# Fitting a nanobody to a mixed aromatic and charged surface

The target, a phosphoesterase from Eubacteriales Family XIII Incertae Sedis, presents a site where aromatic and aliphatic side chains lie beside acids and arginines. A binder must cover the nonpolar surface while compensating the charged groups for any water it displaces.

Target sequence: MQILVLADTHGKLDEARRVILEHPDASYIIHLGNTFEDAFDLERQTSRAIIPVMGNNDGFGQIYGVPKDRVLTTSAGKIFLTHGHRYGVKSGWENLAYEARQKGCVAAFFGHTHQAVLGECDGITIFNPGSISYPRDGSNGSYGIVEIEDNKMNCYTVELGFE

Starting nanobody: QVQLVESGGGMVQPGGSLRLSCAASGFTFRVRFMSWVRRAPGKGPEWVSVIDLLIGDKSYADSVEGRFTISRDNAKNTLYLQMNSLKPEDTALYYCARLVNEPDGPRVYWGQGTQVTVSS

The predicted pose of the binder on its target:
Amino acid sequence: MQILVLADTHGKLDEARRVILEHPDASYIIHLGNTFEDAFDLERQTSRAIIPVMGNNDGFGQIYGVPKDRVLTTSAGKIFLTHGHRYGVKSGWENLAYEARQKGCVAAFFGHTHQAVLGECDGITIFNPGSISYPRDGSNGSYGIVEIEDNKMNCYTVELGFE
Amino acid sequence: QVQLVESGGGMVQPGGSLRLSCAASGFTFRVRFMSWVRRAPGKGPEWVSVIDLLIGDKSYADSVEGRFTISRDNAKNTLYLQMNSLKPEDTALYYCARLVNEPDGPRVYWGQGTQVTVSS
């Protein structure tokens, strides 16, 4: 099973659209916010279902029924999906990891910082795909791939122009 | 034509229970989210609960978590809200809503609402 993870497109969709079309076998496509409207635009442009969450720039997203936080169940465990802005992810991962653990998750995926991250906090895998459109980590832009085989999860970042 | 019809509201004492229903029809494109929203007297709309029809995950407002349960019956195309341990502050007009990603943009469809009144 393959999962494609995107975040922080901020209205610039060209690279995200290309990456989605290049991964026709992905079982899920996740957009970790900013913005949920971008996720719906990409869904229309690619005819692929996309799992959105509400970001900090989505002030009216709540009335559209887009959840702030989500839980995705996989054979490797539950994944907590959030934009991350409500958990102080710019200052550390402890609050994010705590919430993910309270929901029975093994991993927490977040955006917001525009910086790719793969780490661990309190037994929770911490994963940010970075921003494909507006990176703030010195990259050319990035996205995430999650591969699940034999009930094991492998997360990694793909940088545009590098691998 | 998209139509949403809520039912199951009424008067109940504090601590009581009600089950709201929302019958849905007329969608022509991908339906993603179904939700319950409430409007208390003199207040703006407050989101209560949502279910994503794609992956089946559910979310609740903090004020109702542990007391309310959202569910659906795909065969009847009906959304439910089981409300337990009702409090006076749960008094509101409860709306069912659907978010549909239409070809020309996302749209939210609302029902007319069903009144819930919690008082002794």

All structures and effects on binding described here come from computation, not experiment. Residues are numbered sequentially along each chain, without an antibody numbering scheme. Each step starts from the best design so far, and its swaps carry forward only where stated.

## Step 1: P to I at position 106

This CDR3 swap is predicted to improve binding and is kept. Proline packs against target F40 alone, whereas isoleucine also reaches target F36 and E37. The branched side chain probably helps by covering more of this helix.

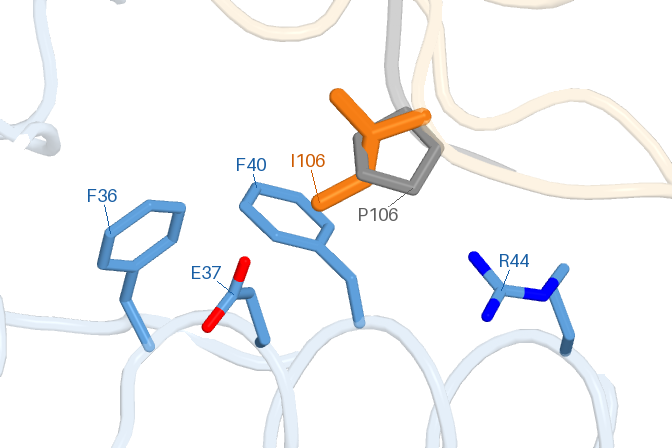
P to I at position 106 near target F36, E37 and F40, with the old side chain gray, the new one orange and target residues blue. In every panel, a dashed line is a polar contact in that particular model; only those that persist from model to model count as bonds in the text.

## Step 2: N to L at position 101

Leucine at this CDR3 position is predicted to impair binding. Binder N101 hydrogen-bonds to target R44 and the backbone of target F40. Leucine rests against target F40 and E43 but forms neither bond, suggesting that packing cannot replace them.

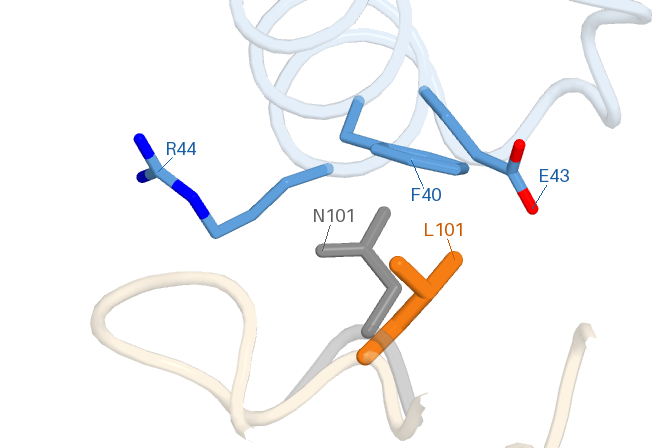
N to L at position 101, with target F40, E43 and R44.

## Step 3: N to E at position 101

The prediction for glutamate is also impaired binding. It keeps contact with target F40, but loses both hydrogen bonds and brings a negative charge near target E43. Polarity alone appears insufficient here.

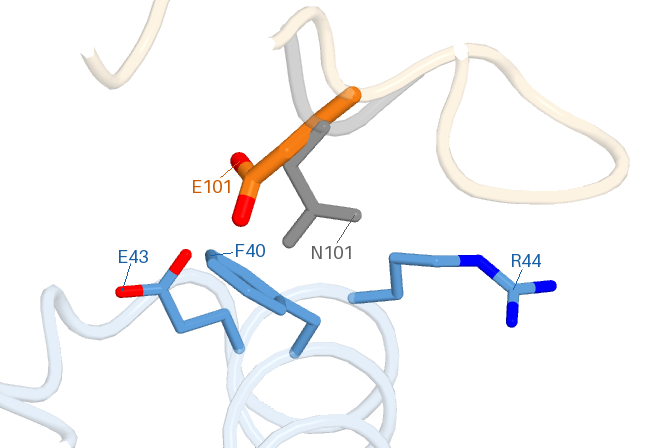
N to E at position 101, beside target F40, E43 and R44.

## Step 4: L to D at position 54, P to E at 103, G to A at 105

Together these swaps are predicted to impair binding greatly. In CDR2, L54 lies against target A49 and I51, while aspartate only grazes A49. Binder positions 103 and 105 remain at the fringe of target R44. Lost nonpolar contact is a plausible cause, despite a new salt bridge from binder E65 to target K103, but no swap is isolated.

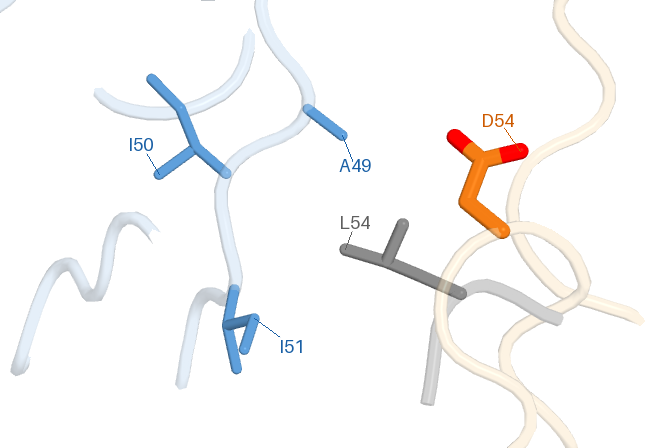
L to D at position 54, with target A49, I50 and I51.

## Step 5: S to T at position 59, N to W at 101, E to I at 102

Predicted binding is severely impaired. Tryptophan spreads over target F40, E43 and R44 without asparagine's hydrogen bonds, while the other two positions have little target contact before or after. The result fits the earlier swaps at 101, although all three changes could contribute.

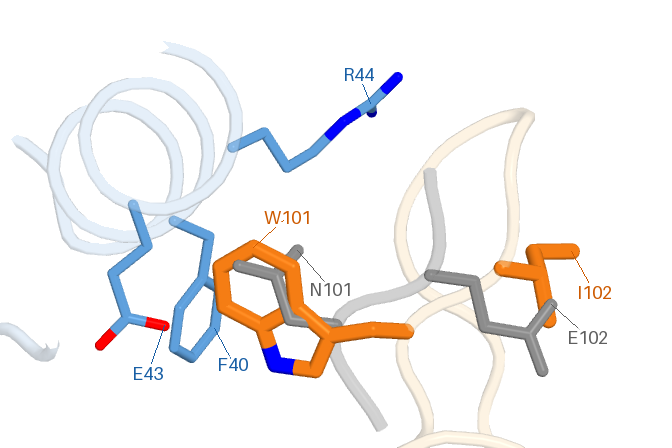
N to W at position 101 and E to I at 102, near target F40, E43 and R44.

## Step 6: S to P at position 59

This CDR2 swap leaves predicted binding essentially unchanged and is not kept. Serine skims target P67 and D69, and proline settles against P67. The added contact brings no evident benefit.

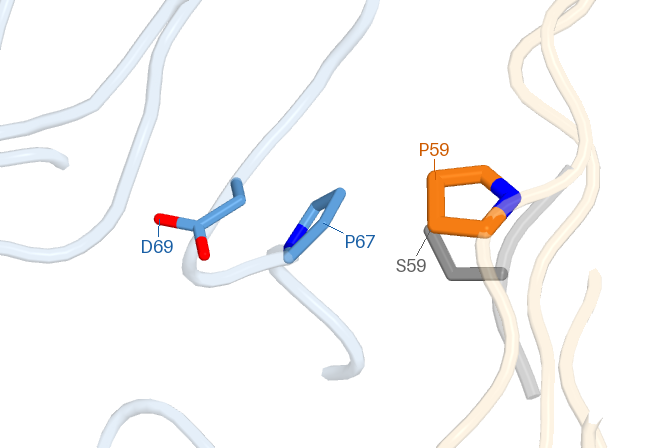
S to P at position 59, beside target P67 and D69.

## Step 7: I to T at position 55

Threonine is predicted to impair binding sharply. Binder I55 sits among target Y28, I51 and L72. The smaller, polar threonine retains only I51 of these and adds a hydrogen bond to target R70, against which binder F33 and D52 no longer pack. That bond seems a poor exchange for the nonpolar contacts.

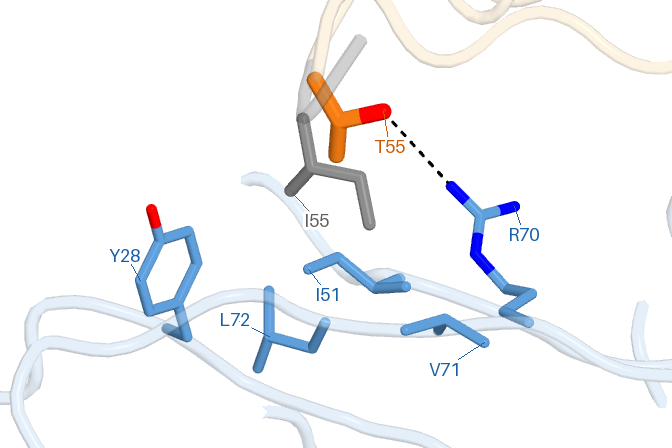
I to T at position 55, among target Y28, I51, R70 and L72.

## Step 8: R to V at position 32, L to V at 54, I to S at 55

This combination is predicted to impair binding severely. Binder R32, in CDR1, normally forms a salt bridge with target E43 and a hydrogen bond to the backbone of target I50. The swaps remove that charge and shrink two nonpolar side chains. The variant cannot be placed reliably on the target, so its contacts are unknown.

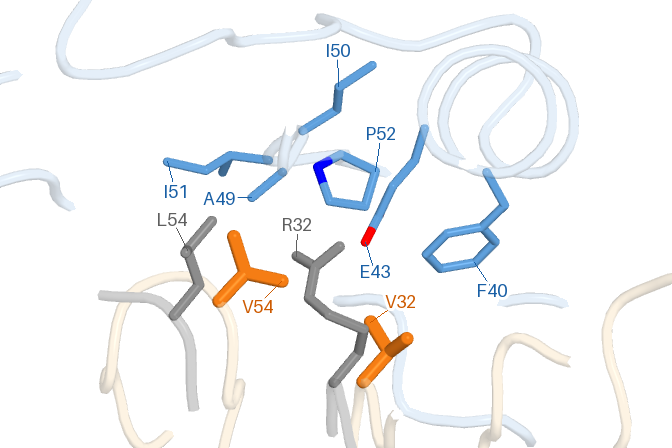
R to V at position 32 and L to V at 54, with target E43, A49, I50 and I51.

## Step 9: R to N at position 32, P to R at 103, G to Q at 105

Again the prediction is greatly impaired binding, with no dependable bound arrangement. Of the replaced residues, only R32 engages the target substantially. Its loss is shared with the previous step, which makes it a suspect without proving the case.

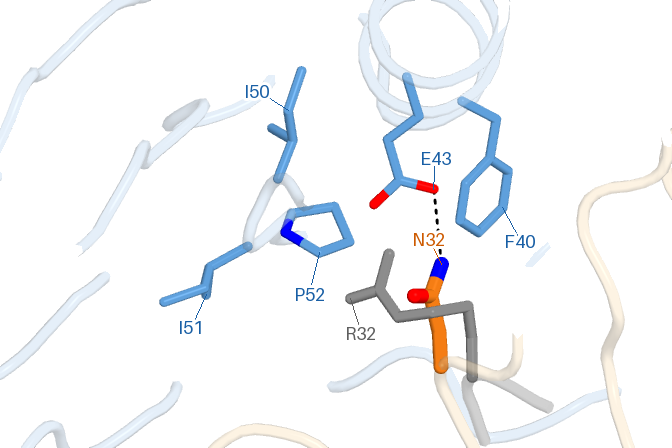
R to N at position 32, near target F40, E43 and I50.

## Step 10: L to F at position 54, I to A at 55, L to I at 99

These swaps are predicted to impair binding. Binder F54 gains target Y28 and binder I99 gains target G65, but alanine at 55 gives up target Y28 and L72. As with threonine, shortening position 55 may cost more than the new contacts return.

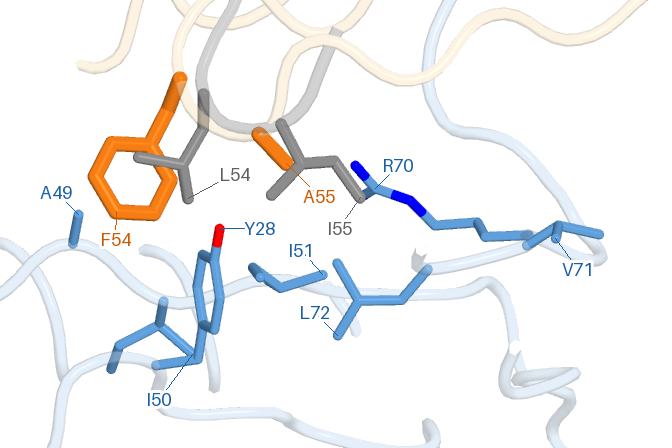
L to F at position 54 and I to A at 55, with target Y28, A49, I51 and L72.

## Step 11: S to V at position 35, V to L at 50, P to Q at 103

A large impairment of binding is predicted. Binder position 50 shifts its contact from target G65 to V66, while 35 and 103 stay marginal. Framework W47 gains contacts with target Y64 and G65, but binder F33 loses target P52, P67 and R70. The extra bulk may dislodge that ring.

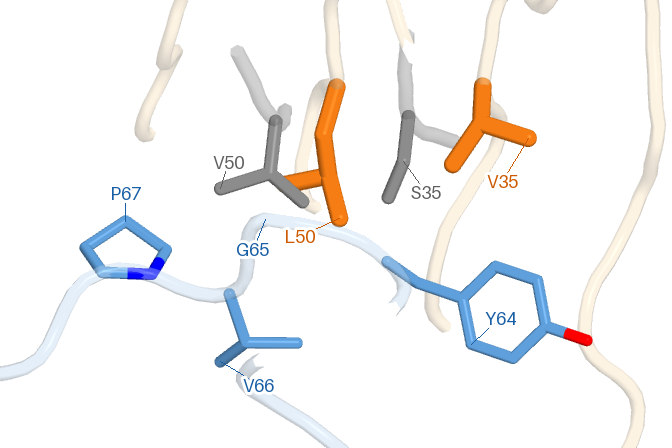
V to L at position 50 and S to V at 35, along target Y64, G65, V66 and P67.

## Step 12: R to K at position 32, L to Y at 54, E to G at 102

The three swaps are predicted to improve binding, and all join I106 in the best design so far. Lysine preserves the salt bridge to target E43 and the bond to the target I50 backbone, without arginine's closeness to the like charge of target R70. Tyrosine adds target Y28 to leucine's contacts, and position 102 remains peripheral. Binder D57 also gains a hydrogen bond to the backbone of target V71. Reduced repulsion and broader packing may both help, but their shares cannot be separated.

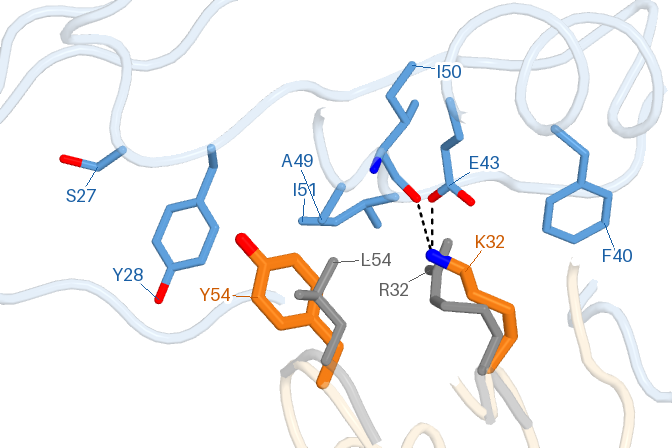
R to K at position 32 and L to Y at 54, with target Y28, F40, E43, I50 and I51.

## Step 13: D to E at position 52

Lengthening this CDR2 acid is predicted to impair binding greatly. Both versions pack against target R70 and form a salt bridge with it. Binder L99 loses target Y64, but other contacts appear, so the contacts do not explain a loss this large.

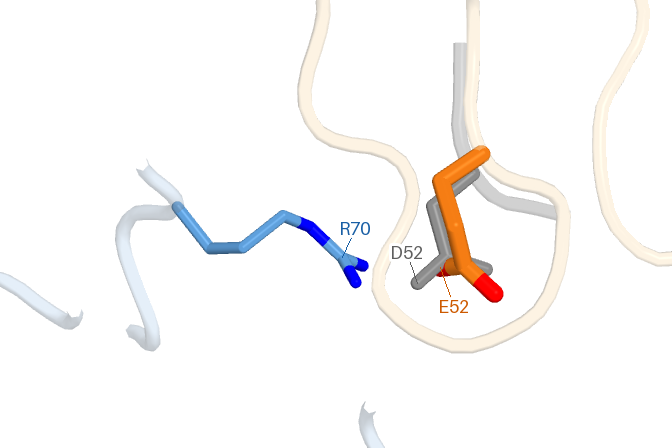
D to E at position 52, facing target R70.

## Step 14: D to E at position 52, D to P at 104, V to K at 108

Binding is predicted to be strongly impaired. The salt bridge to target R70 survives, binder P104 only brushes target R44, and binder K108 reaches target F60 as well as Y64. Meanwhile binder I55 loses target Y28 and L72, which may account for part of the decline.

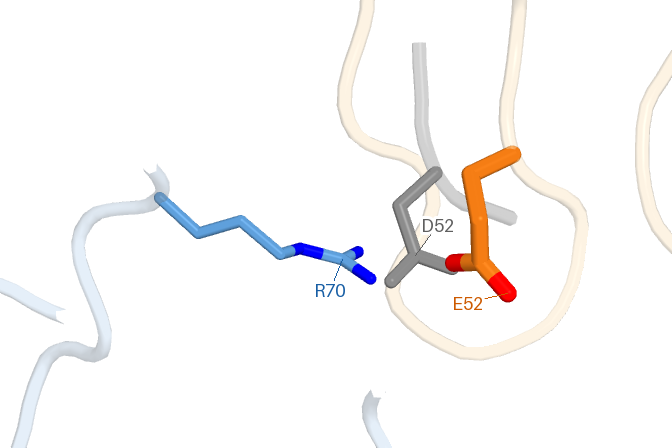
D to E at position 52, shown with target R70.

## Step 15: F to W at position 33, D to G at 57, I to M at 106

This set is predicted to impair binding heavily. Tryptophan gains target F40 but gives up P67 and R70, and methionine adds target F60. Glycine removes both the salt bridge to target R70 and the bond to the target V71 backbone. A looser hold around R70 is one possible reason.

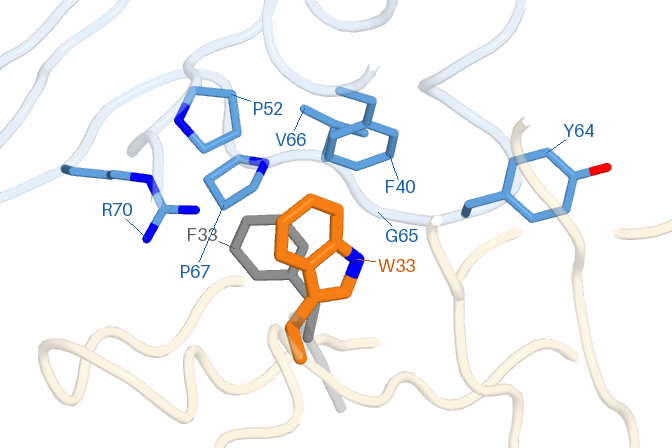
F to W at position 33, among target F40, P52, V66, P67 and R70.

## Step 16: I to L at position 55, D to P at 104, V to K at 108

These changes are predicted to impair binding greatly. Leucine keeps target Y28 and I51 but loses R70 and L72. Binder P104 and K108 make the same contacts as in step 14. Withdrawal from the target strand may matter, though an effect of proline on CDR3 cannot be excluded.

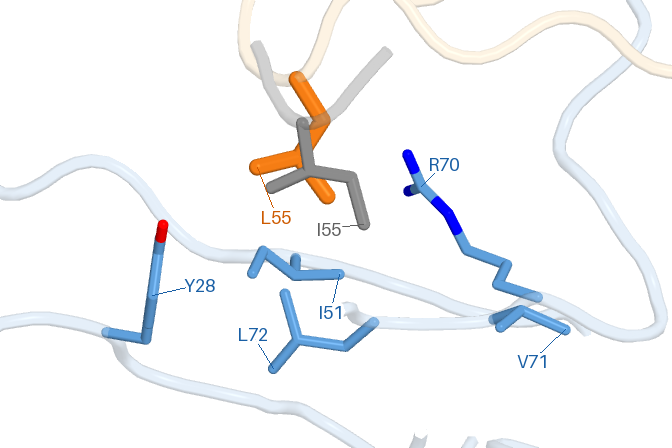
I to L at position 55, with target Y28, I51, R70 and L72.

## Step 17: D to E at position 52, I to L at 55, V to K at 108

Together these swaps are predicted to improve binding, and all are kept. Binder E52 retains the salt bridge to target R70, while binder L55 holds target I51 and L72 but releases Y28 and R70. Binder K108 lies against target F60 and Y64, and binder S35 gains packing and a backbone hydrogen bond with Y64.

Each swap has already appeared in a much poorer variant, E52 even on its own. Their effects therefore seem to depend on one another, perhaps through a small change in how the nanobody sits.

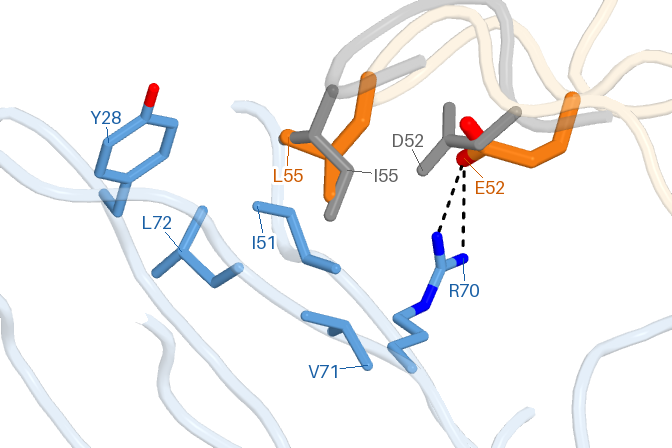
I to L at position 55 and D to E at 52, with target Y28, I51, R70 and L72.

## The resulting design

The best design overall comes from step 17 and carries K32, E52, Y54, L55, G102, I106 and K108. It is predicted to bind far better than the starting nanobody, and its interface is modelled with confidence.

Final sequence: QVQLVESGGGMVQPGGSLRLSCAASGFTFRVKFMSWVRRAPGKGPEWVSVIELYLGDKSYADSVEGRFTISRDNAKNTLYLQMNSLKPEDTALYYCARLVNGPDGIRKYWGQGTQVTVSS

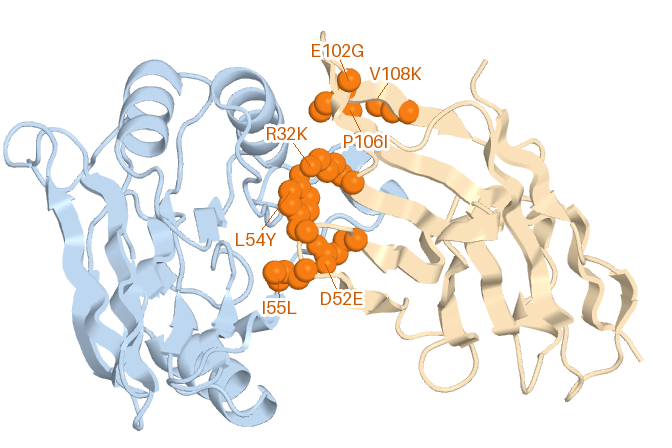
The final complex, with the target pale blue, the binder pale orange and side chains that differ from the start as orange spheres.

## What this target asks of a binder

Along the target helix bearing F40, E43 and R44, the predictions favor a positive charge at binder position 32, a compact hydrogen-bonding amide at 101 and isoleucine at 106.

Around target I51 and L72, they favor substantial hydrophobic side chains, finally tyrosine at binder position 54 and isoleucine or leucine at 55, placed to reach L72. Target R70 pairs with an acid at binder position 52, whose preferred length depends on the accompanying swaps. Binder F33 covers target F40, V66 and P67, while binder S35, L99, K108 and W110 surround target Y64.

The predictions argue against replacing binder N101 with a nonpolar or acidic residue and against shrinking position 55. With less certainty, because the swaps come in groups, they also disfavor a neutral residue at 32, an acid at 54, glycine at 57, proline at 104 and extra bulk at 33 or 50. Even conservative swaps are best judged in combination, since one that impairs predicted binding alone can belong to a set that improves it.